# Shaping an antibody interface against a Prevotella transglycosylase domain

The starting design was an antibody Fv that sat across the C-terminal helix and tail of its target, a transglycosylase SLT domain-containing protein from Prevotella. All structures and binding effects described here were computed, and none was measured.

Target sequence: MMLAFVSTGANAANENDDFDWSPVVDAIIHVESRGNANARNGQYVGVLQMSPTVVKAVNQILKQKGLKRRFSLADRYSVSKSREMFEIFMSYYNPNNSIEKAIRMWKGGTGYSIRATQKYFRKVMQHIDFD

Starting design: VH: EVQLVQSGAEVKKPGASVKVSCKASGYTFTRYFMYWVRQAPGQGLEWIGEIYPAEGETNFNEKFKSRATLTVDTSTSTAYLELSSLRSEDTAVYYCARHPGGAYWGQGTLVTVSS VL: DIQMTQSPSSLSASVGDRVTITCKASQNIGDDLAWFQQKPGKAPKGLIRSATTLQSGVPSRFSGSGSGTDFTLTISSLQPEDFATYYCQQNDDLPLTFGQGTKVEIK

Backbone model:
């Protein structure tokens, strides 16, 4: 049985949810944790070094869209759920799917400083492989 | 197939400018940094700078910053290096290279600066 | 600027030899190091990124190791097409800098 071209998930309300973030997310994972799903640095957890604030923001996005799905703080230890939360976050805060904005915003939040995120942006870009 | 095809060799006099082109094909031009690197005869490799075509953002080796300009034309997938106030020590082969990965380089453009 | 120092500057080797080239960074660069191969009259070719990751299409006899300040490129069994000059490059901080190169010659 083949179910090609069927898309389902928490991103149903975003017309840009077919954008493939995988190359960008893979590069961020490399820079943040080297792929260690159990990485912890203070409040930052998992492969993406996600803060509790990001989880709360994702859950607020889901609530605003009328969706029942919610993520727990422990879900940051799951690679697949961390990737899903990243995509939900970007679907709301980065609707034009800017690779630069995605990377800077992950480091510096929605009000990021270009100067303060310059080294991080450049470093993540060195690890992206779109091929 | 990823290809980077550079403009042909140039002979310039001291004080002139040169503009080297690098036409990209086989990939999404705006998703990768483009490096510029040069190599003087018998010498090693020297990074000049880079440009991110989607945003036009550039970073330069300070040695070249006052004389080098990096631009792109996204409609033709072409990157440009312009180097002004040329001197004899600017004689080199100039390369473009796609980054990240560094796997794909242009064939090189020899720029000769002589009086 | 981060200085990259390669050792040796040149070496002679025979087909089938194991070849080791080292690269030392003047400060900790994590794993942000690449290796390139260049043959006379040709553009450089990327071999290794992120210190250990083999570029697509590069033969498995090439490998990279190291982190921090000390890095190694190894060719497990030298082939005739491997006679070239090899460069390391750091990607940690601007300006990007290369090692001075290591020329591998046929004995």
């Amino acid at each position: 049985m083949m179910l090609a071209f069927v898309s389902t998930g928490a991103n149903a309300a975003n017309e840009n949810d077919d954008f493939d973030w995988s190359p960008v997310v893979d590069a961020i994972i490399h820079v943040e944790s080297r792929g260690n799903a159990n990485a912890r640095n203070g409040q930052y957890v998992g492969v993406l070094q996600m803060s509790p604030t990001v989880v709360k923001a994702v859950n607020q996005i889901l609530k605003q869209k009328g969706l029942k799905r919610r993520f727990s703080l422990a879900d940051r230890y799951s690679v697949s759920k961390s990737r899903e939360m990243f995509e939900i976050f970007m679907s709301y805060y980065n609707p034009n799917n800017s690779i630069e904005k995605a990377i800077r915003m992950w480091k510096g939040g929605t009000g990021y400083s270009i100067r303060a995120t310059q080294k991080y942006f450049r470093k993540v870009m060195q690890h992206i492989d779109f091929d | 197939e990823v290809q980077l095809v550079q403009s042909g060799a140039e002979v310039k006099k001291p004080g002139a400018s040169v503009k080297v082109s690098c036409k990209a094909s086989g990939y999404t031009f705006t998703r990768y940094f483009m490096y510029w690197v040069r190599q003087a005869p018998g010498q090693g490799l020297e990074w000049i700078g880079e440009i991110y075509p989607a945003e036009g953002e550039t970073n330069f080796n300070e040695k070249f910053k006052s004389r080098a300009t990096l631009t792109v034309d996204t409609s033709t997938s072409t990157a440009y290096l312009e180097l002004s106030s040329l001197r004899s020590e600017d004689t080199a082969v100039y390369y473009c290279a796609r980054h990240p990965g560094g796997a794909y380089w242009g064939q090189g453009t020899l720029v000769t600066v002589s009086s | 600027d981060i200085q990259m120092t390669q050792s040796p500057s040149s070496l002679s080797a025979s087909v089938g030899d194991r070849v080791t080239i080292t690269c030392k960074a003047s400060q900790n660069i994590g794993d942000d190091l690449a290796w390139f191969q260049q043959k006379p009259g040709k553009a450089p070719k990327g071999l290794i990124r992120s210190a250990t990751t083999l570029q697509s299409g590069v033969p498995s006899r090439f490998s990279g190791s190291g982190s921090g300040t000390d890095f190694t490129l190894t060719i497990s069994s030298l082939q005739p097409e491997d006679f070239a000059t090899y460069y390391c490059q750091q990607n940690d901080d601007l300006p990007l800098t290369f090692g001075q190169g290591t020329k591998v010659e046929i004995k």

Residues are numbered sequentially along each chain, without an antibody numbering scheme. Heavy-chain Phe33 and Tyr52 covered a hydrophobic patch formed by target Phe121 and Met125, while heavy-chain Arg31 and Tyr32 rested on target Phe130 in the tail. Target Arg122 formed a salt bridge with heavy-chain Glu50 and lay against light-chain Leu94 and Leu96.

Acidic residues flanked this centre. On one side, light-chain Asp31 paired with target Arg34, and light-chain Asp32 and Asp92 with target Lys123. On the other, heavy-chain Glu55 and Glu57 lay near target Glu100, with Glu57 also reaching target Arg104 and Gln118. Each round made one substitution in the baseline, meaning the best design up to that point.

## Contacts at target Phe130 and Gln126

In round 1, heavy-chain Tyr32Gly in CDR-H1 left predicted binding about unchanged. The tyrosine ring had rested on target Phe130, whereas glycine, with no side chain, only grazed Phe130 and Met125. Elsewhere, a hydrogen bond appeared between heavy-chain Tyr35 and target Gln126, which may have offset the lost packing. The starting design remained the baseline.

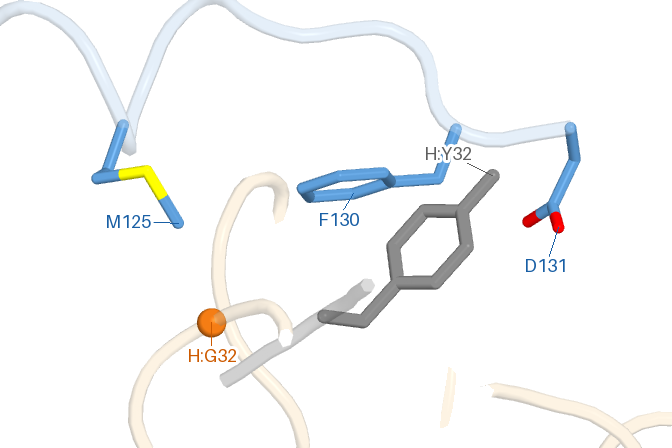
Heavy-chain Tyr32Gly beside target Met125, Phe130 and Asp131, with the old side chain in gray, the new residue in orange and the target's residues in blue. These views use one predicted model apiece and draw its polar contacts as dashes; some don't hold up in repeat predictions, and the text doesn't count them.

Round 2 introduced light-chain Asn91Trp in CDR-L3, which came out behind in the prediction. Asparagine had fitted against target Gln126. The tryptophan variant could not be placed reliably on the target, so its contacts are unknown. Its large fused ring system may have been hard to accommodate at this site, and the substitution was discarded.

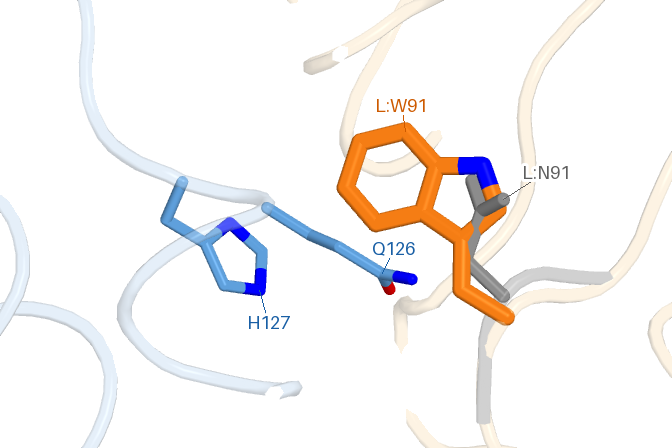
Light-chain Asn91Trp with target Gln126 and His127.

With heavy-chain Arg31Leu in round 3, predicted affinity fell. This CDR-H1 arginine had lain against target Phe130, and the leucine variant gave no dependable model of the complex. Leucine might seem a natural partner for an aromatic ring, but arginine has a longer reach and a flat, charged end that can stack on one. Losing those features may have mattered. Arg31 was retained.

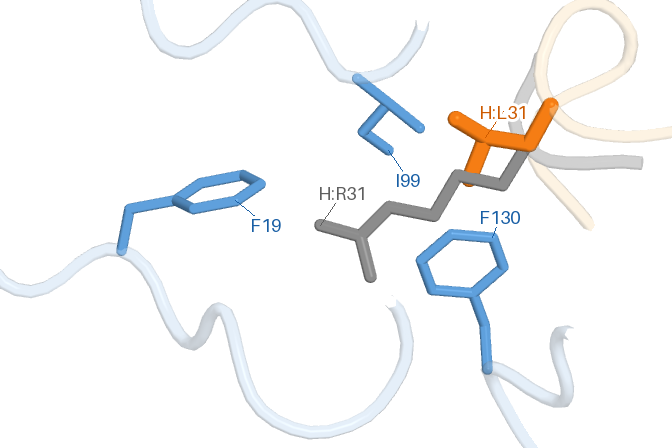
Heavy-chain Arg31Leu with target Phe19, Ile99 and Phe130.

Round 4 tested light-chain Asn91Tyr, and predicted binding improved. Tyrosine preserved the contact that asparagine had made with target Gln126 and extended it to His127. The neighbouring light-chain Asp92 also gained a backbone hydrogen bond to target Lys123. Read alongside round 2, this suggested that the site had room for a single ring with a polar tip, but not for the broader shape of tryptophan. The Tyr91 design became the baseline.

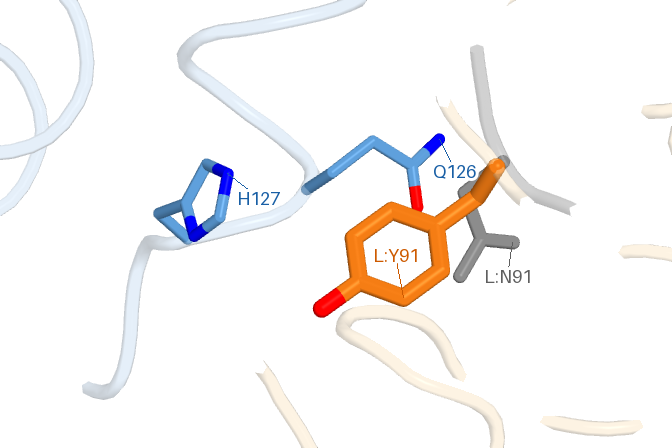
Light-chain Asn91Tyr with target Gln126 and His127.

## The C-terminal helix and the loop beyond it

In round 5, light-chain Leu96Ala in CDR-L3 reduced predicted binding. In the new baseline this leucine only brushed target Arg122, and alanine did the same, so the contacts did not explain the result. Residues in this part of CDR-L3 often sit where the two variable domains meet, and leucine may have supported the shape of the binding site. It was kept.

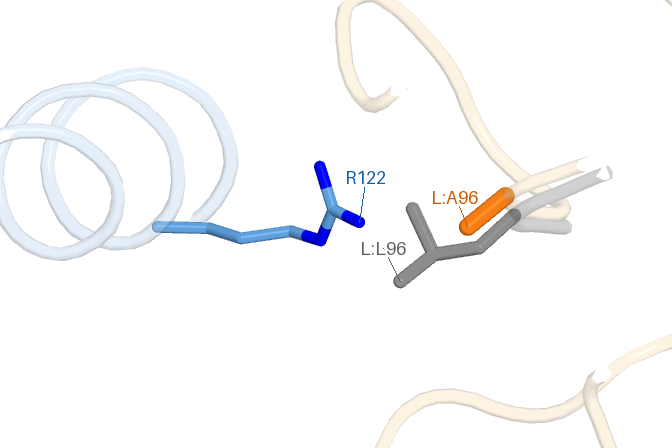
Light-chain Leu96Ala with target Arg122.

Round 6 made the CDR-H1 substitution heavy-chain Phe33Glu, and predicted affinity fell sharply. The phenylalanine had nestled against target Phe121, Arg122 and Met125, while the glutamate variant had no trustworthy bound arrangement. Although a glutamate could in principle pair with Arg122, much of this surface was nonpolar. The likely cost lay in removing an aromatic ring and putting a charge where water would be excluded. The baseline was left as it was.

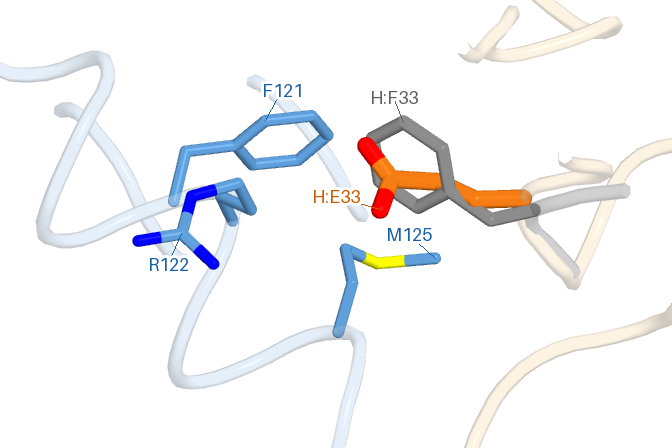
Heavy-chain Phe33Glu with target Phe121, Arg122 and Met125.

Heavy-chain Gly101Gln, in round 7, came out about level in the prediction. This CDR-H3 glycine had made no consistent contact, whereas glutamine formed hydrogen bonds to the target backbone at Met125, Gln126 and Ile128. Polar groups must give up their bonds to water before bonding to each other, which may be why the new contacts brought no net gain. The substitution was not carried forward.

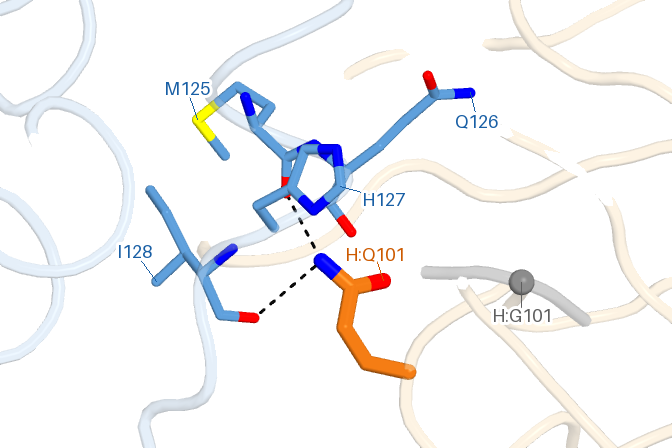
Heavy-chain Gly101Gln with target Met125, Gln126, His127 and Ile128, the old binder superimposed on the new pose.

In round 8, heavy-chain Pro100His at the adjacent CDR-H3 position left predicted affinity essentially where it was. Proline had lain along target Gln126, His127 and Ile128. Histidine moved that footprint toward the tail, touching His127, Ile128 and Asp129 and forming a hydrogen bond to the Ile128 backbone. This looked like an even exchange of contacts, and the baseline kept its proline.

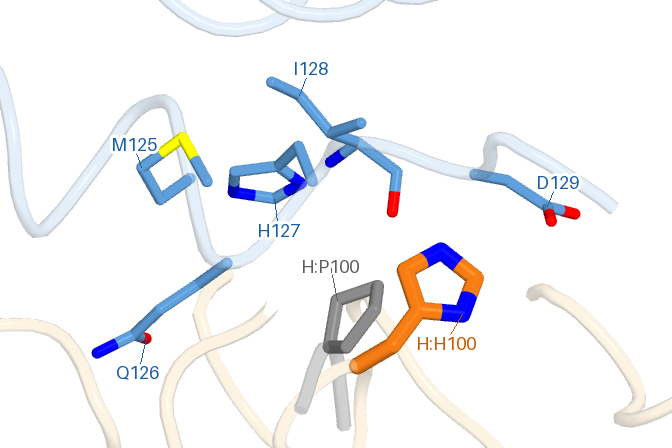
Heavy-chain Pro100His with the target stretch from Met125 to Asp129.

## Side chains against target Arg122 and Phe130

Round 9 tested light-chain Leu94Asp in CDR-L3, which came out far behind in the prediction. Leucine had leaned on target Arg122, and with aspartate the complex could not be modelled with confidence. An arginine offers a hydrocarbon stem as well as a charge, and this one already had an acidic partner in heavy-chain Glu50. Position 94 may therefore have needed to supply nonpolar packing. The substitution was dropped.

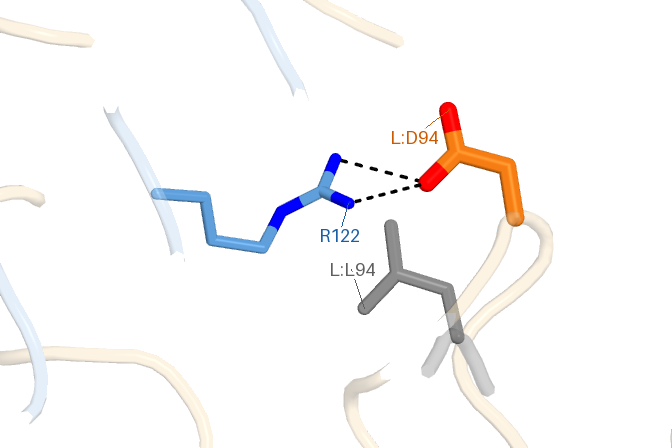
Light-chain Leu94Asp with target Arg122.

Light-chain Leu94Ser followed in round 10, and predicted binding was again greatly reduced. No reliable structure showed what became of the leucine's contact with target Arg122. Because serine is small and neutral, negative charge alone could not account for both results, and the loss of the leucine's hydrophobic bulk was the simpler inference. Leu94 stayed.

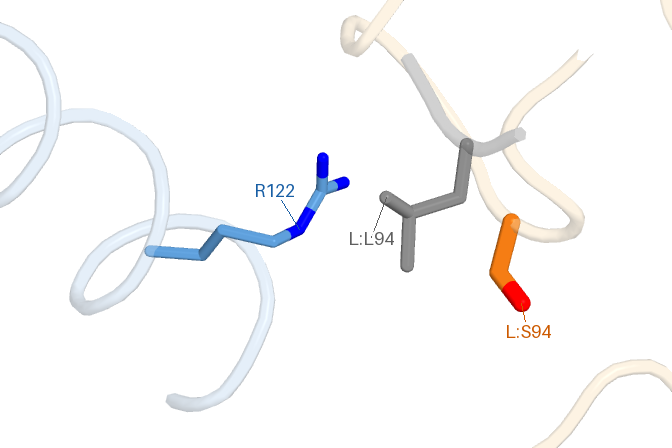
Light-chain Leu94Ser with target Arg122.

In round 11, heavy-chain Tyr32Phe lowered predicted affinity. In the current baseline, the tyrosine both lay against target Phe130 and formed a hydrogen bond to its backbone, while the placement of the phenylalanine variant was uncertain. The missing hydroxyl was an obvious suspect, yet glycine also lacked it and had been tolerated in round 1, on the earlier baseline. The contacts thus offered no single explanation for this position. Tyr32 was retained.

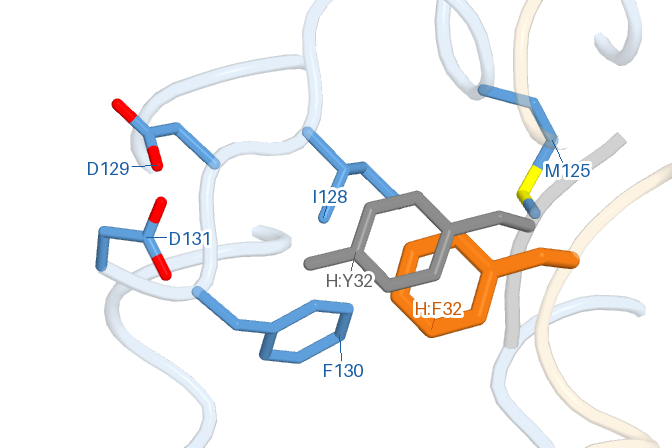
Heavy-chain Tyr32Phe with target Met125, Ile128, Asp129, Phe130 and Asp131.

Round 12 introduced light-chain Leu94His, and predicted affinity fell steeply. Where leucine had rested on target Arg122, histidine yielded no convincing pose. It is much larger than serine, but flat and polar, so size alone appeared insufficient. Together, the aspartate, serine and histidine variants pointed to a preference for an aliphatic side chain here, and the leucine remained.

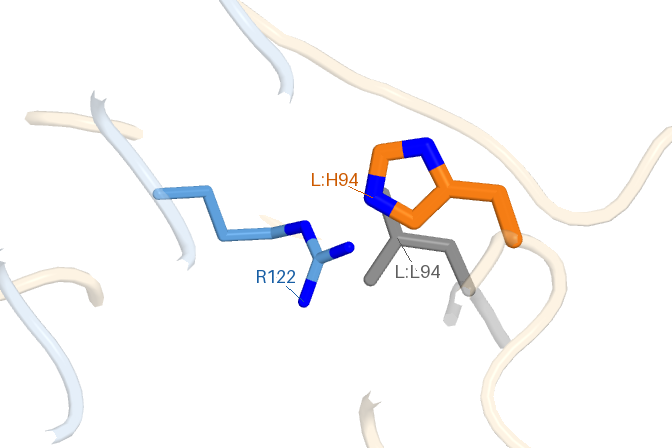
Light-chain Leu94His with target Arg122.

## The glutamates of CDR-H2

With heavy-chain Glu50Gly in round 13, predicted binding was about unchanged. Glutamate had lain against target Arg122 and formed a salt bridge with it, whereas glycine made no lasting contact. Meanwhile, target Gln126 gained hydrogen bonds with heavy-chain Tyr35 and the backbone of light-chain Tyr91. These may have compensated, or the salt bridge may have contributed little overall. The baseline kept Glu50.

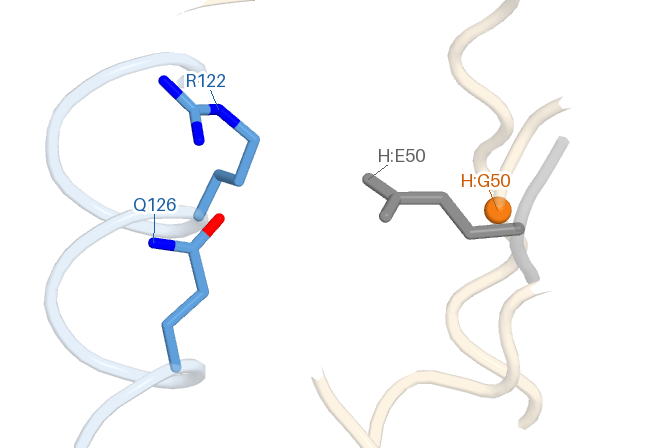
Heavy-chain Glu50Gly with target Arg122 and Gln126.

Round 14 tested heavy-chain Glu57Leu, and predicted affinity rose by a large margin. The glutamate had formed a salt bridge with target Arg104, but it had also sat close to the like charge of target Glu100. Leucine instead settled against target Gln118 and Phe121, extending the coverage of the hydrophobic patch.

Other contacts changed with it. Heavy-chain Glu55 took over the salt bridge to target Arg104, and heavy-chain Tyr52 gained a hydrogen bond to target Glu100, although light-chain Tyr91 lost its contact with target His127. The gain probably came from easing repulsion and adding nonpolar packing while Arg104 still had a partner. This design became the baseline.

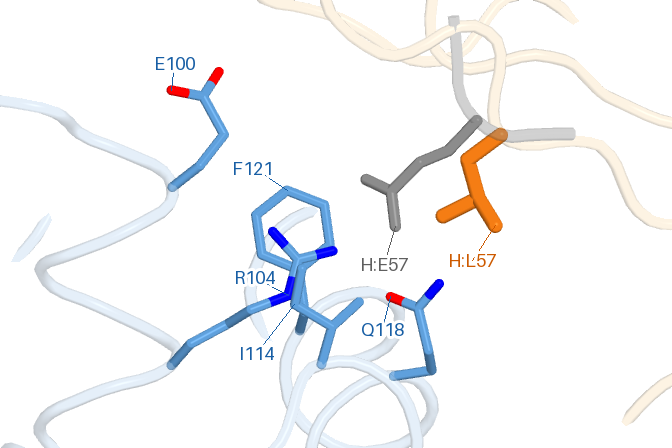
Heavy-chain Glu57Leu with target Glu100, Arg104, Ile114, Gln118 and Phe121.

## The interface as a whole

The best design overall carried light-chain Asn91Tyr and heavy-chain Glu57Leu. It came out far ahead of the starting design in the prediction, and its interface was modelled with confidence.

Final design: VH: EVQLVQSGAEVKKPGASVKVSCKASGYTFTRYFMYWVRQAPGQGLEWIGEIYPAEGLTNFNEKFKSRATLTVDTSTSTAYLELSSLRSEDTAVYYCARHPGGAYWGQGTLVTVSS VL: DIQMTQSPSSLSASVGDRVTITCKASQNIGDDLAWFQQKPGKAPKGLIRSATTLQSGVPSRFSGSGSGTDFTLTISSLQPEDFATYYCQQYDDLPLTFGQGTKVEIK

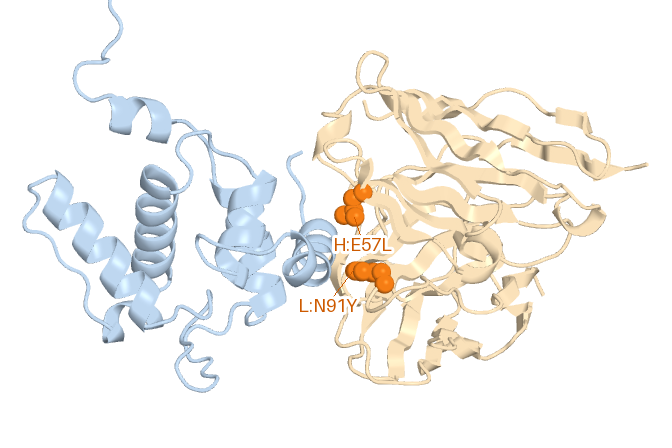
The whole final complex, with the target in pale blue, the binder in pale orange and the side chains from light-chain Asn91Tyr and heavy-chain Glu57Leu as orange spheres.

The predictions favored nonpolar coverage of the target helix around Phe121, Arg122 and Met125. That meant an aromatic ring at heavy-chain 33 and leucines at heavy-chain 57 and light-chain 94, with leucine also preferred over alanine at light-chain 96. Further along the target, they favored tyrosine at light-chain 91 against Gln126, and arginine at heavy-chain 31 against Phe130. At heavy-chain 32, tyrosine was preferred over phenylalanine, although glycine was tolerated. Heavy-chain Tyr52 and Glu55 and light-chain Asp31, Asp32 and Asp92 supplied polar contacts around this core, but were never varied.

The changes expected to hurt most were a charge at heavy-chain 33 and a polar or charged side chain at light-chain 94, even with target Arg122 close by. Tryptophan at light-chain 91 was also disfavored, as was glutamate at heavy-chain 57 beside target Glu100. Extra hydrogen bonds from CDR-H3 to the target backbone brought no clear benefit. Overall, the predictions favored well-fitted hydrophobic side chains on the helix, with acidic groups placed where they could reach the target's basic residues without crowding its acidic ones.